Biochemist: The target is a bacterial STAS domain-containing protein: MNYSYEAAGGSLLFRISGDLTMFNVSRLVEGITRAWGENSARQVVLYGDDVSLIDSAAFGMLIKAHAGLLEDGGRICFIGLRPHILSALQQLHLDETLRVYDSLAEASEDSLPLRPLNGGRGQRAIEL

The starting minibinder is: PLFGLSEEEIRDLLPDDMEALILPSEGGYYLYIFREPFFKVVFIPKGTSKEETIKKIRKLVEELQ

Computed backbone of the complex, before any changes:
């Protein structure tokens, strides 16, 4: 699994290739966390067109990372997923949490700032 | 409190190796329960009773054990 990112227009644009699995997703999440802390951004966008597989453990880690960003007013979303990955996301009912768009314009126009309900604790309000 | 449940009440329903994450969505909430590396998810509609919510939490905990 390889990734790079750039900051553009209030978004952190991650381009990812290969498989996202329990063995490597933490490296991506660490990269997201570092990029988020180093930039003033409103969202993290993952370009998933070159991702061949996302296992369920990797989805779980991405949901946790997403929830952490919600506490800071951000979020994680996808631009492009291969059909079998999109189907898995939808079957797991994760597509309302990790939204998938066709373009950066669509991702930037969607107002999705649903704050976590455990938000009394700031940085960790969602983790029980 | 979510569905009449405090954070403490939710924590008390979970074994020590499990975490809960609750995210709002249209019409209700998604409840995630994690027991690394596994998780389960269920949707909880607005208006679900406290007792029914407890049942849903207990069911997911059972499925993860």
């Amino acid at each position: 699994m390889n990734y790079s990112y750039e900051a553009a227009g209030g978004s952190l644009l991650f381009r990812i290739s290969g498989d996202l699995t329990m063995f490597n997703v933490s490296r991506l999440v660490e990269g997201i966390t570092r990029a988020w802390g180093e930039n003033s951004a409103r969202q993290v966008v993952l370009y998933g067109d070159d991702v061949s597989l996302i296992d369920s453990a990797a989805f779980g880690m991405l949901i946790k990372a997403h929830a952490g960003l919600l506490e800071d007013g951000g979020r994680i979303c996808f631009i492009g997923l291969r059909p079998h990955i999109l189907s898995a996301l939808q079957q797991l009912h994760l597509d309302e949490t990790l939204r998938v768009y066709d373009s950066l314009a669509e991702a930037s126009e969607d107002s999705l700032p649903l704050r976590p309900l455990n938000g009394g604790r700031g940085q960790r309000a969602i983790e029980l | 409190p979510l569905f009449g449940l405090s954070e403490e009440e939710i924590r008390d329903l979970l074994p020590d190796d499990m975490e809960a994450l609750i995210l709002p969505s249209e019409g209700g909430y998604y409840l995630y329960i994690f027991r690394e590396p596994f998780f389960k998810v269920v949707f909880i509609p607005k208006g679900t009773s406290k007792e029914e919510t407890i049942k849903k939490i207990r069911k997911l905990v059972e499925e993860l054990q």

How does it sit?

Structural biologist: The structures and outcomes here are all predicted, and none is measured. The binder's sheet lies against the target's helices, with Tyr32, Phe34 and Phe39 covering a patch around the target's Gly60, Ile63 and Leu94. Binder Glu19 forms a salt bridge with target Lys64, and binder Ala20 pairs its backbone with Leu128 in the target's tail.

Biochemist: Take M18N+L21F+Y32L. What do the old side chains touch on the target?

Structural biologist: Met18 grazes Leu128, Leu21 rests on Ala67, and Tyr32 packs against Ile63 and Leu94 while hydrogen bonding to Thr97. The calculation strongly disfavors the variant, giving no reliable pose. Losing the tyrosine's ring and hydroxyl may matter, but the three changes can't be separated.

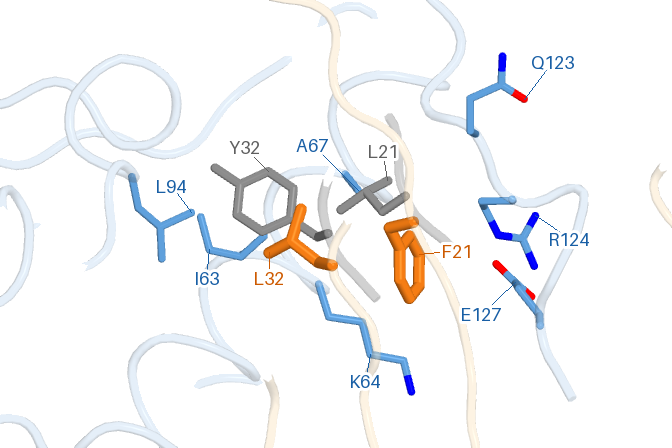
L21F and Y32L near target Ile63, Ala67 and Leu94, with old side chains gray, new ones orange and target residues blue. Here and below, any dashes link polar atoms that lie close in one sampled model; the discussion ignores those that don't recur across predictions.

Biochemist: What about E19V+P37W+F39Q?

Structural biologist: Glu19 pairs with the target's Lys64, Pro37 touches its Met22, and Phe39 covers its Ser56, Gly60, Ile63 and Leu94. This is heavily disfavored, with no dependable complex. Removing a salt bridge while making a hydrophobic contact polar is plausibly too much.

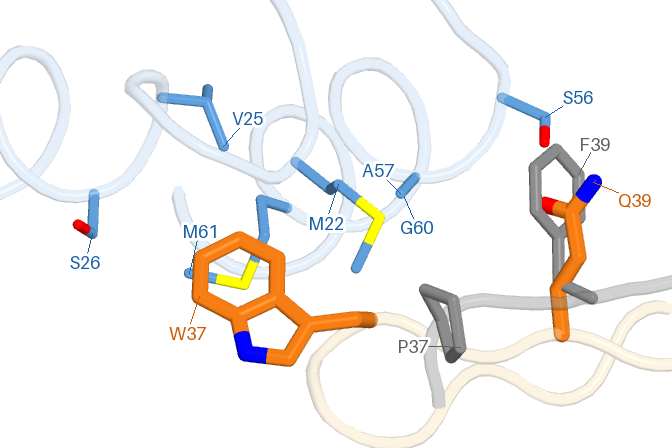
P37W and F39Q near target Met22, Ser56 and Gly60.

Biochemist: And P1S+E7R+Y30R?

Structural biologist: Pro1 has no lasting contact, Glu7 lies on target Leu128, and Tyr30 on target Glu96. The calculation favors this variant, which becomes the template. Arg7 packs on the tail's Ile126 and Leu128 and hydrogen bonds to its Glu127 backbone, while Arg30 forms a salt bridge with Glu96. Either arginine could be helping.

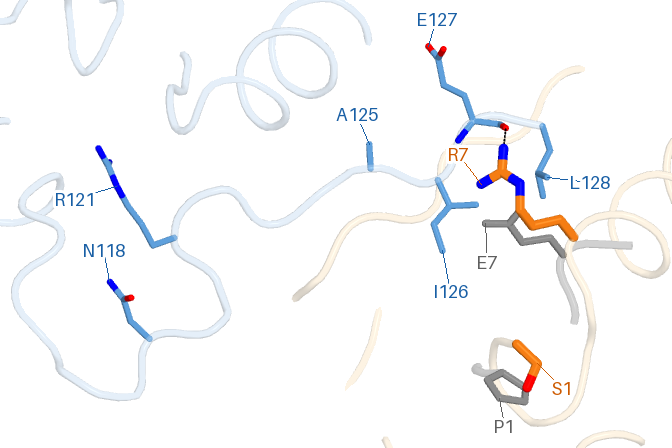
E7R and P1S, with target Ile126, Glu127 and Leu128.

Biochemist: How does E19Q+F34W compare?

Structural biologist: Glu19 has its salt bridge, and Phe34 lies over target Gly60 and Lys64. The pair is strongly disfavored. Gln19 keeps only a hydrogen bond to Lys64, and Trp34 adds contact with target Ile63. I suspect the lost charge, though the larger ring may also fit poorly.

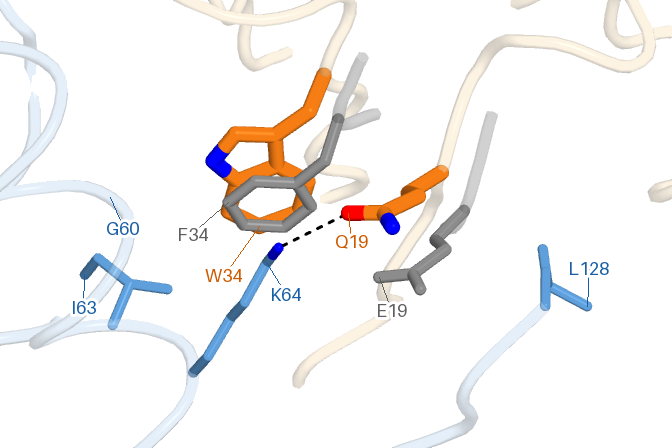
E19Q and F34W beside target Gly60, Ile63 and Lys64.

Biochemist: I22F+G47D?

Structural biologist: Binder Ile22 pairs its backbone with target Ile126, and Gly47 has no steady partner. The calculation is essentially indifferent, so the template stays. Phe22 retains the pairing, as suits a bond made by the main chain, and Asp47 finds no partner either.

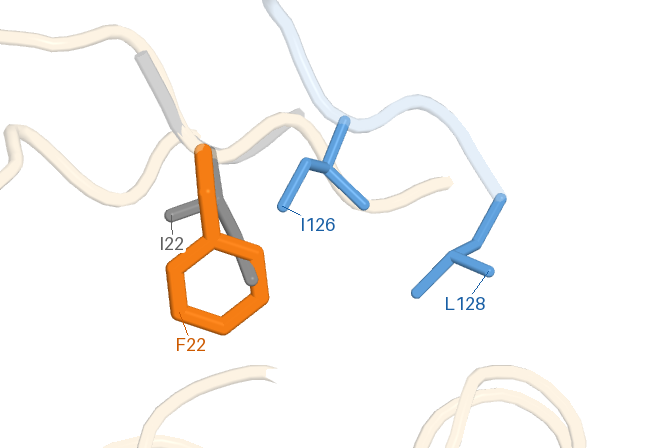
I22F beside target Ile126 and Leu128.

Biochemist: What happens with Y32H+F34W+F39H?

Structural biologist: These three rings cover the target's Gly60, Ile63, Lys64 and Leu94, with Tyr32 also bonding to its Thr97. The variant is sharply disfavored. His32 loses Leu94 and Thr97, although His39 keeps its contacts and Trp34 gains Ile63 and a hydrogen bond to Gly60's backbone. Smaller, more polar histidines may cover this greasy patch badly.

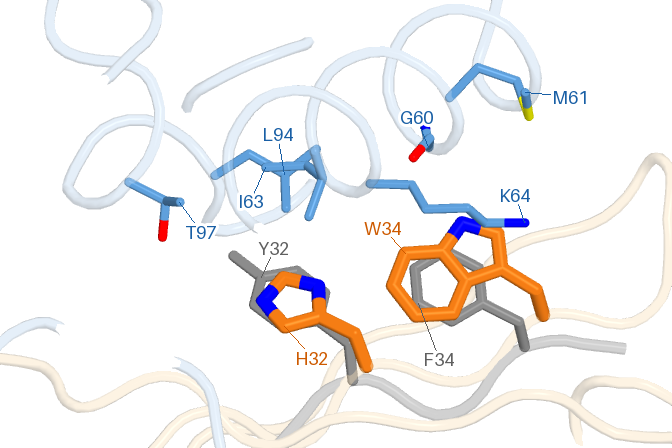
Y32H and F34W near target Gly60, Ile63, Leu94 and Thr97.

Biochemist: And L23H+R30T?

Structural biologist: Leu23 contacts target Ala67 and Ala125, and Arg30 pairs with target Glu96. The calculation disfavors this by a wide margin and cannot place the binder reliably. A polar ring may be unwelcome between two alanines, though a salt bridge goes too.

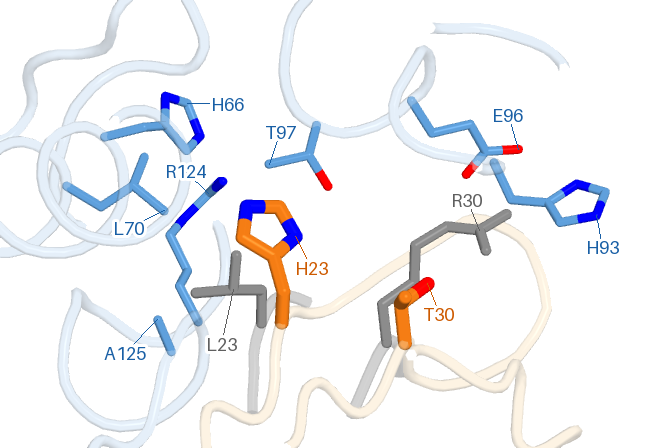
L23H and R30T near target His66, Glu96 and Ala125.

Biochemist: What of E36D+K40R?

Structural biologist: Neither old residue holds on to the target. The variant is neither favored nor disfavored, and isn't kept. Asp36 gains a salt bridge to target Lys64, with no evident overall benefit, while Arg40 stays out of contact.

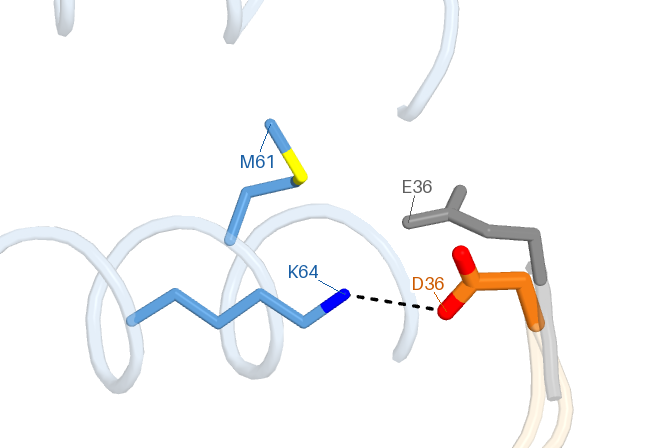
E36D near target Met61 and Lys64.

Biochemist: I10W+L23V?

Structural biologist: Ile10 rests on the target's Leu128, and Leu23 on its Ala67 and Ala125. This is strongly disfavored. The pose shifts, putting Trp10 on target Ala125 and Val23 on target Thr97, and the binder's Arg7 and Ala20 lose their hydrogen bonds to the tail. The altered side-chain sizes probably upset the tail's seating.

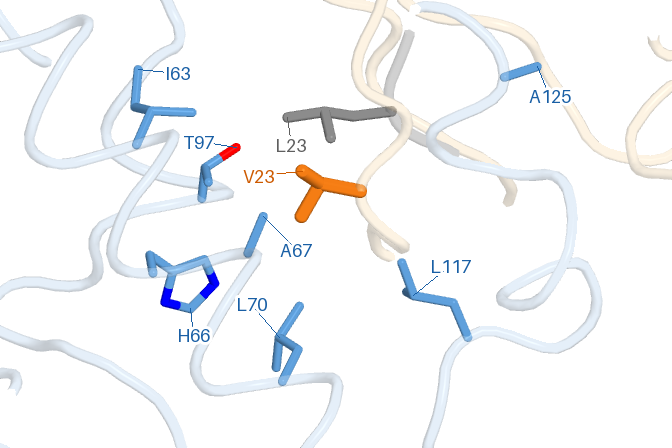
L23V among target Ala67, Thr97 and Ala125.

Biochemist: How about I10T+P24F+Y32Q?

Structural biologist: On the target, Ile10 touches Leu128, Pro24 touches Gln123, and Tyr32 meets Ile63, Leu94 and Thr97. The calculation heavily disfavors the combination, and no trustworthy pose emerges. Two hydrophobic contacts turn polar at once, which could explain it.

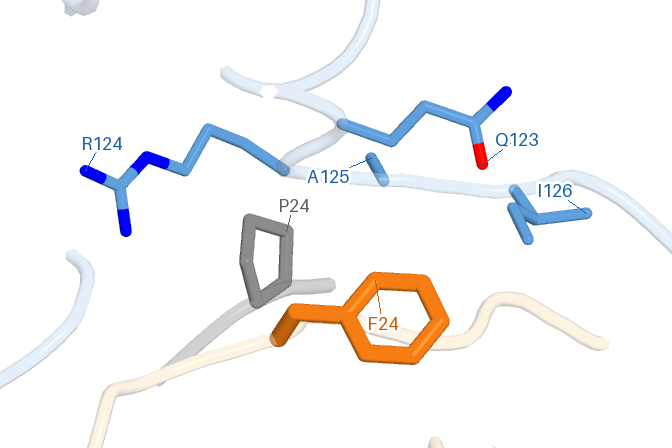
P24F beside target Gln123, Arg124 and Ala125.

Biochemist: And I22F+R30M?

Structural biologist: Ile22 has its backbone pairing with target Ile126, and Arg30 its salt bridge to target Glu96. This one is favored and becomes the template. Phe22 keeps the pairing, binder Leu2 gains Ile126, and Met30 only brushes the target's His93, Glu96 and Thr97. I22F made little difference alongside G47D, which hints at Met30, but the contacts don't explain the gain. That salt bridge is apparently dispensable.

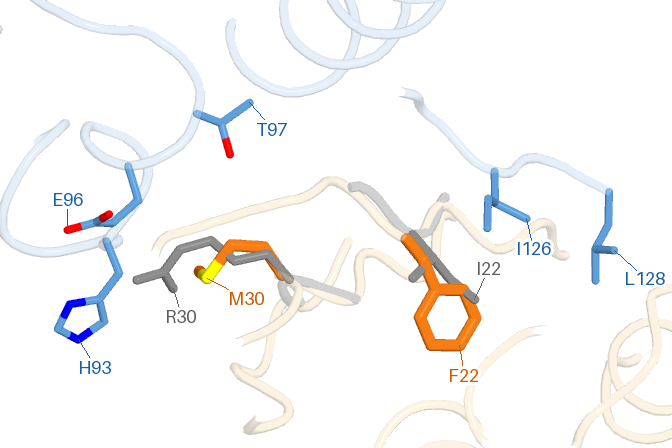
I22F and R30M, with target His93, Glu96, Thr97 and Ile126.

Biochemist: What does I10W+P24S+P37A do?

Structural biologist: Ile10 meets the target's Leu128, Pro24 its Gln123 and Arg124, and Pro37 its Met22. The calculation disfavors it. Trp10 stays on Leu128 and Ser24 hydrogen bonds to Arg124's backbone, but Ala37 hardly reaches Met22, and binder Arg7 loses its hold on Glu127 and Leu128. That Arg7 hydrogen bond disappears in both Trp10 variants, suggesting crowding.

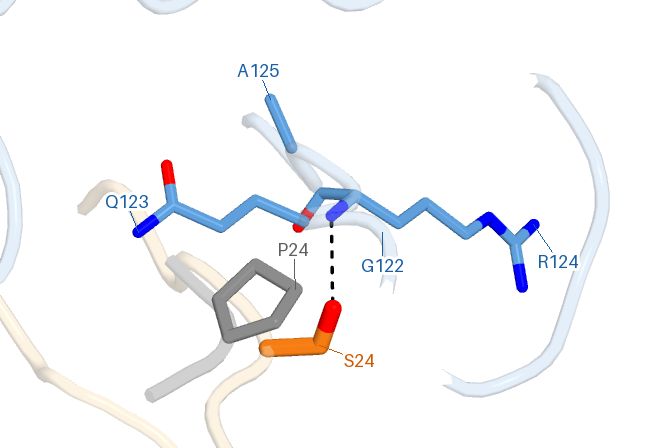
P24S beside target Gln123 and Arg124.

Biochemist: L2F+L14A+E19D?

Structural biologist: Leu2 lies on target Ile126 and Leu14 skims Leu128, while Glu19 bridges to Lys64 and sits near the like-charged Glu127. The variant is disfavored. Phe2 and Asp19 keep Ile126 and Lys64 respectively, but Ala14 loses touch, binder Leu21 leaves Lys64 and Ala67, and Phe22 loses its backbone pairing. Perhaps the shorter acid pulls the strand out of position.

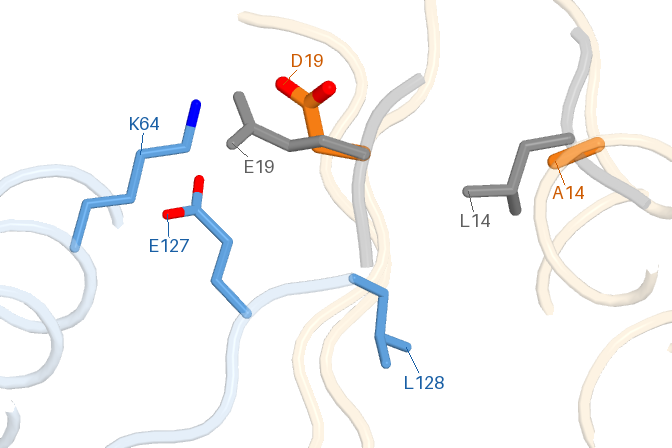
E19D and L14A near target Lys64, Glu127 and Leu128.

Biochemist: What about Y29H+E36D?

Structural biologist: Neither Tyr29 nor Glu36 has a steady contact in the template. The calculation favors the pair, and both changes are carried forward. Asp36 forms a salt bridge with target Lys64, binder Phe34 gains Ile63, and His29 has no lasting contact. The bridge may help, but it also appeared with K40R without a gain, so Asp36 can't take sole credit.

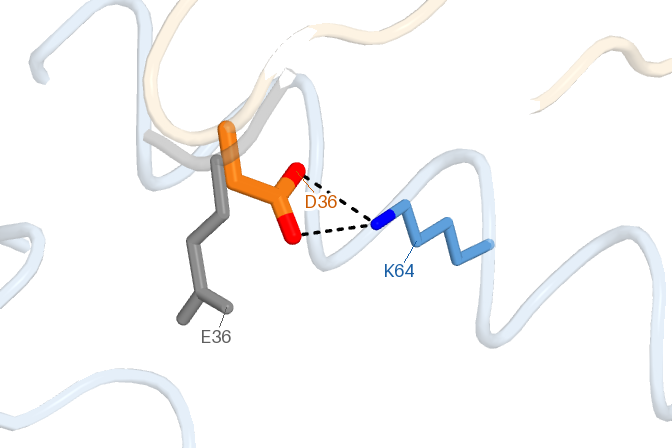
E36D beside target Lys64.

Biochemist: And E19V+L23D?

Structural biologist: Glu19 pairs with the target's Lys64, and Leu23 packs against its Ala67 and Ala125. This is strongly disfavored, leaving no credible pose. It removes a charge from beside a lysine and puts one in a nonpolar spot, both likely to be costly.

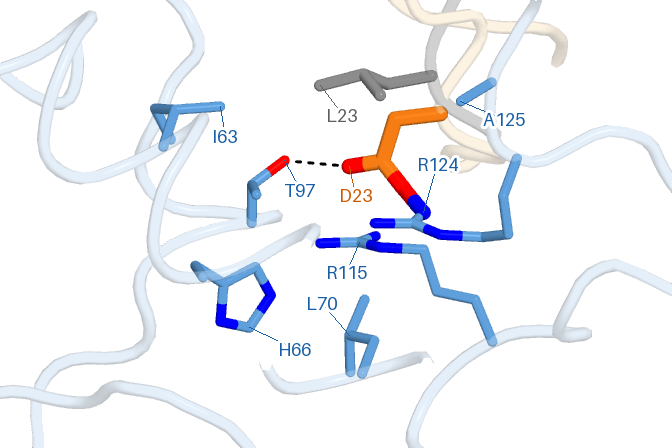
L23D near target Ile63, Leu70 and Ala125.

Biochemist: L21D+V42E?

Structural biologist: Leu21 packs against target Lys64, Ala67 and Glu127, whereas Val42 has no steady target contact. The calculation sharply disfavors it. Asp21 scarcely reaches Ala67, and the binder's Leu2, Ile10 and Ala20 lose contacts with the tail. An acid probably can't replace leucine's packing, especially near Glu127, though Glu42 might also disturb the binder's fold.

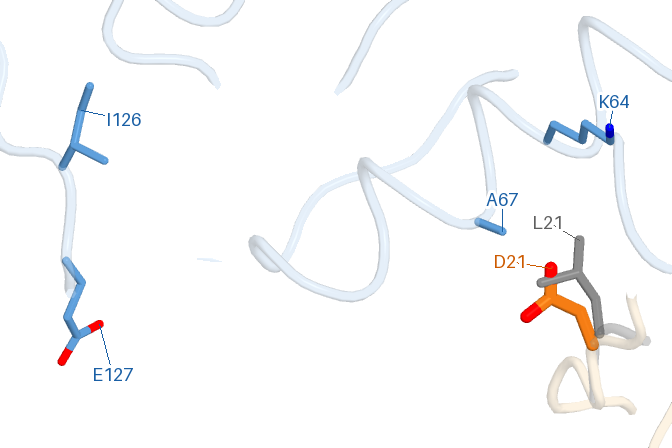
L21D among target Lys64, Ala67 and Glu127.

Biochemist: How does I44V+K59R fare?

Structural biologist: Neither Ile44 nor Lys59 engages the target. The calculation has no real preference, and the template stands. The replacements make no steady contacts either, as expected for conservative changes away from the interface.

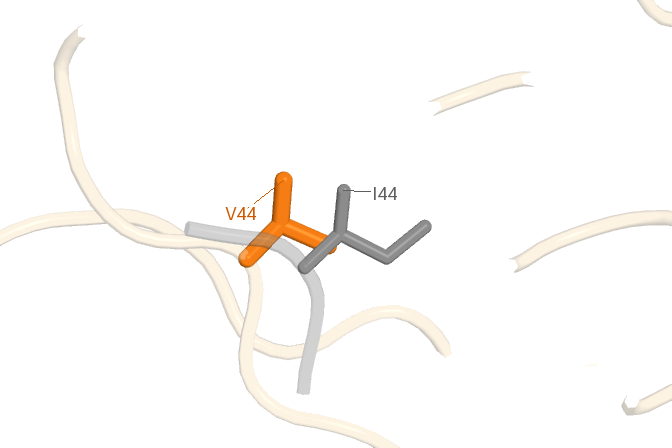
I44V, with no target residue close enough to draw.

Biochemist: So which design is best overall?

Structural biologist: The one carrying P1S+E7R+I22F+Y29H+Y30M+E36D. It is greatly favored over the start, and its predicted interface is confident: SLFGLSREEIRDLLPDDMEALFLPSEGGHMLYIFRDPFFKVVFIPKGTSKEETIKKIRKLVEELQ

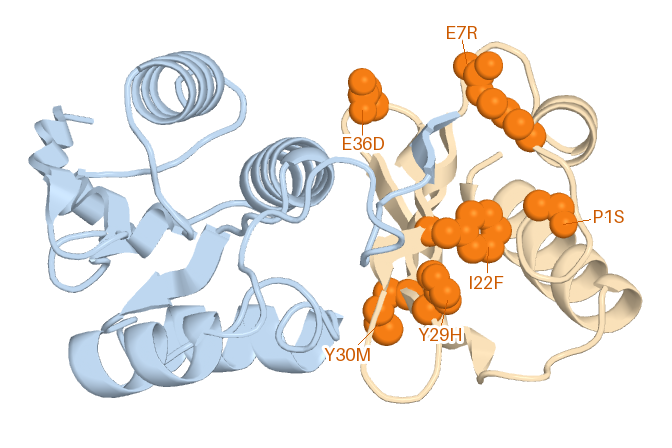
The final complex, with the target pale blue, the binder pale orange and side chains that differ from the start as orange spheres.

Biochemist: What does this target want from a binder?

Structural biologist: The predictions favor a hydrophobic sheet face that also pairs with the target's tail. Binder Tyr32, Phe34 and Phe39 cover the patch around Gly60, Ile63 and Leu94, with the tyrosine bonding to Thr97. Leucines at binder positions 21 and 23 suit the surface at Ala67, and Glu19 and Asp36 offer acids to Lys64. The backbones of binder residues 20 and 22 pair with the tail's Leu128 and Ile126, supported by packing from Leu2, Arg7 and Ile10.

Changes came in groups, so individual blame is uncertain. Still, the predictions argue against polar residues at binder positions 21, 23, 32 and 39, tryptophan at 10 or 34, and replacing Glu19. An added hydrogen bond or salt bridge doesn't guarantee a gain, particularly if the tail's pairing is lost.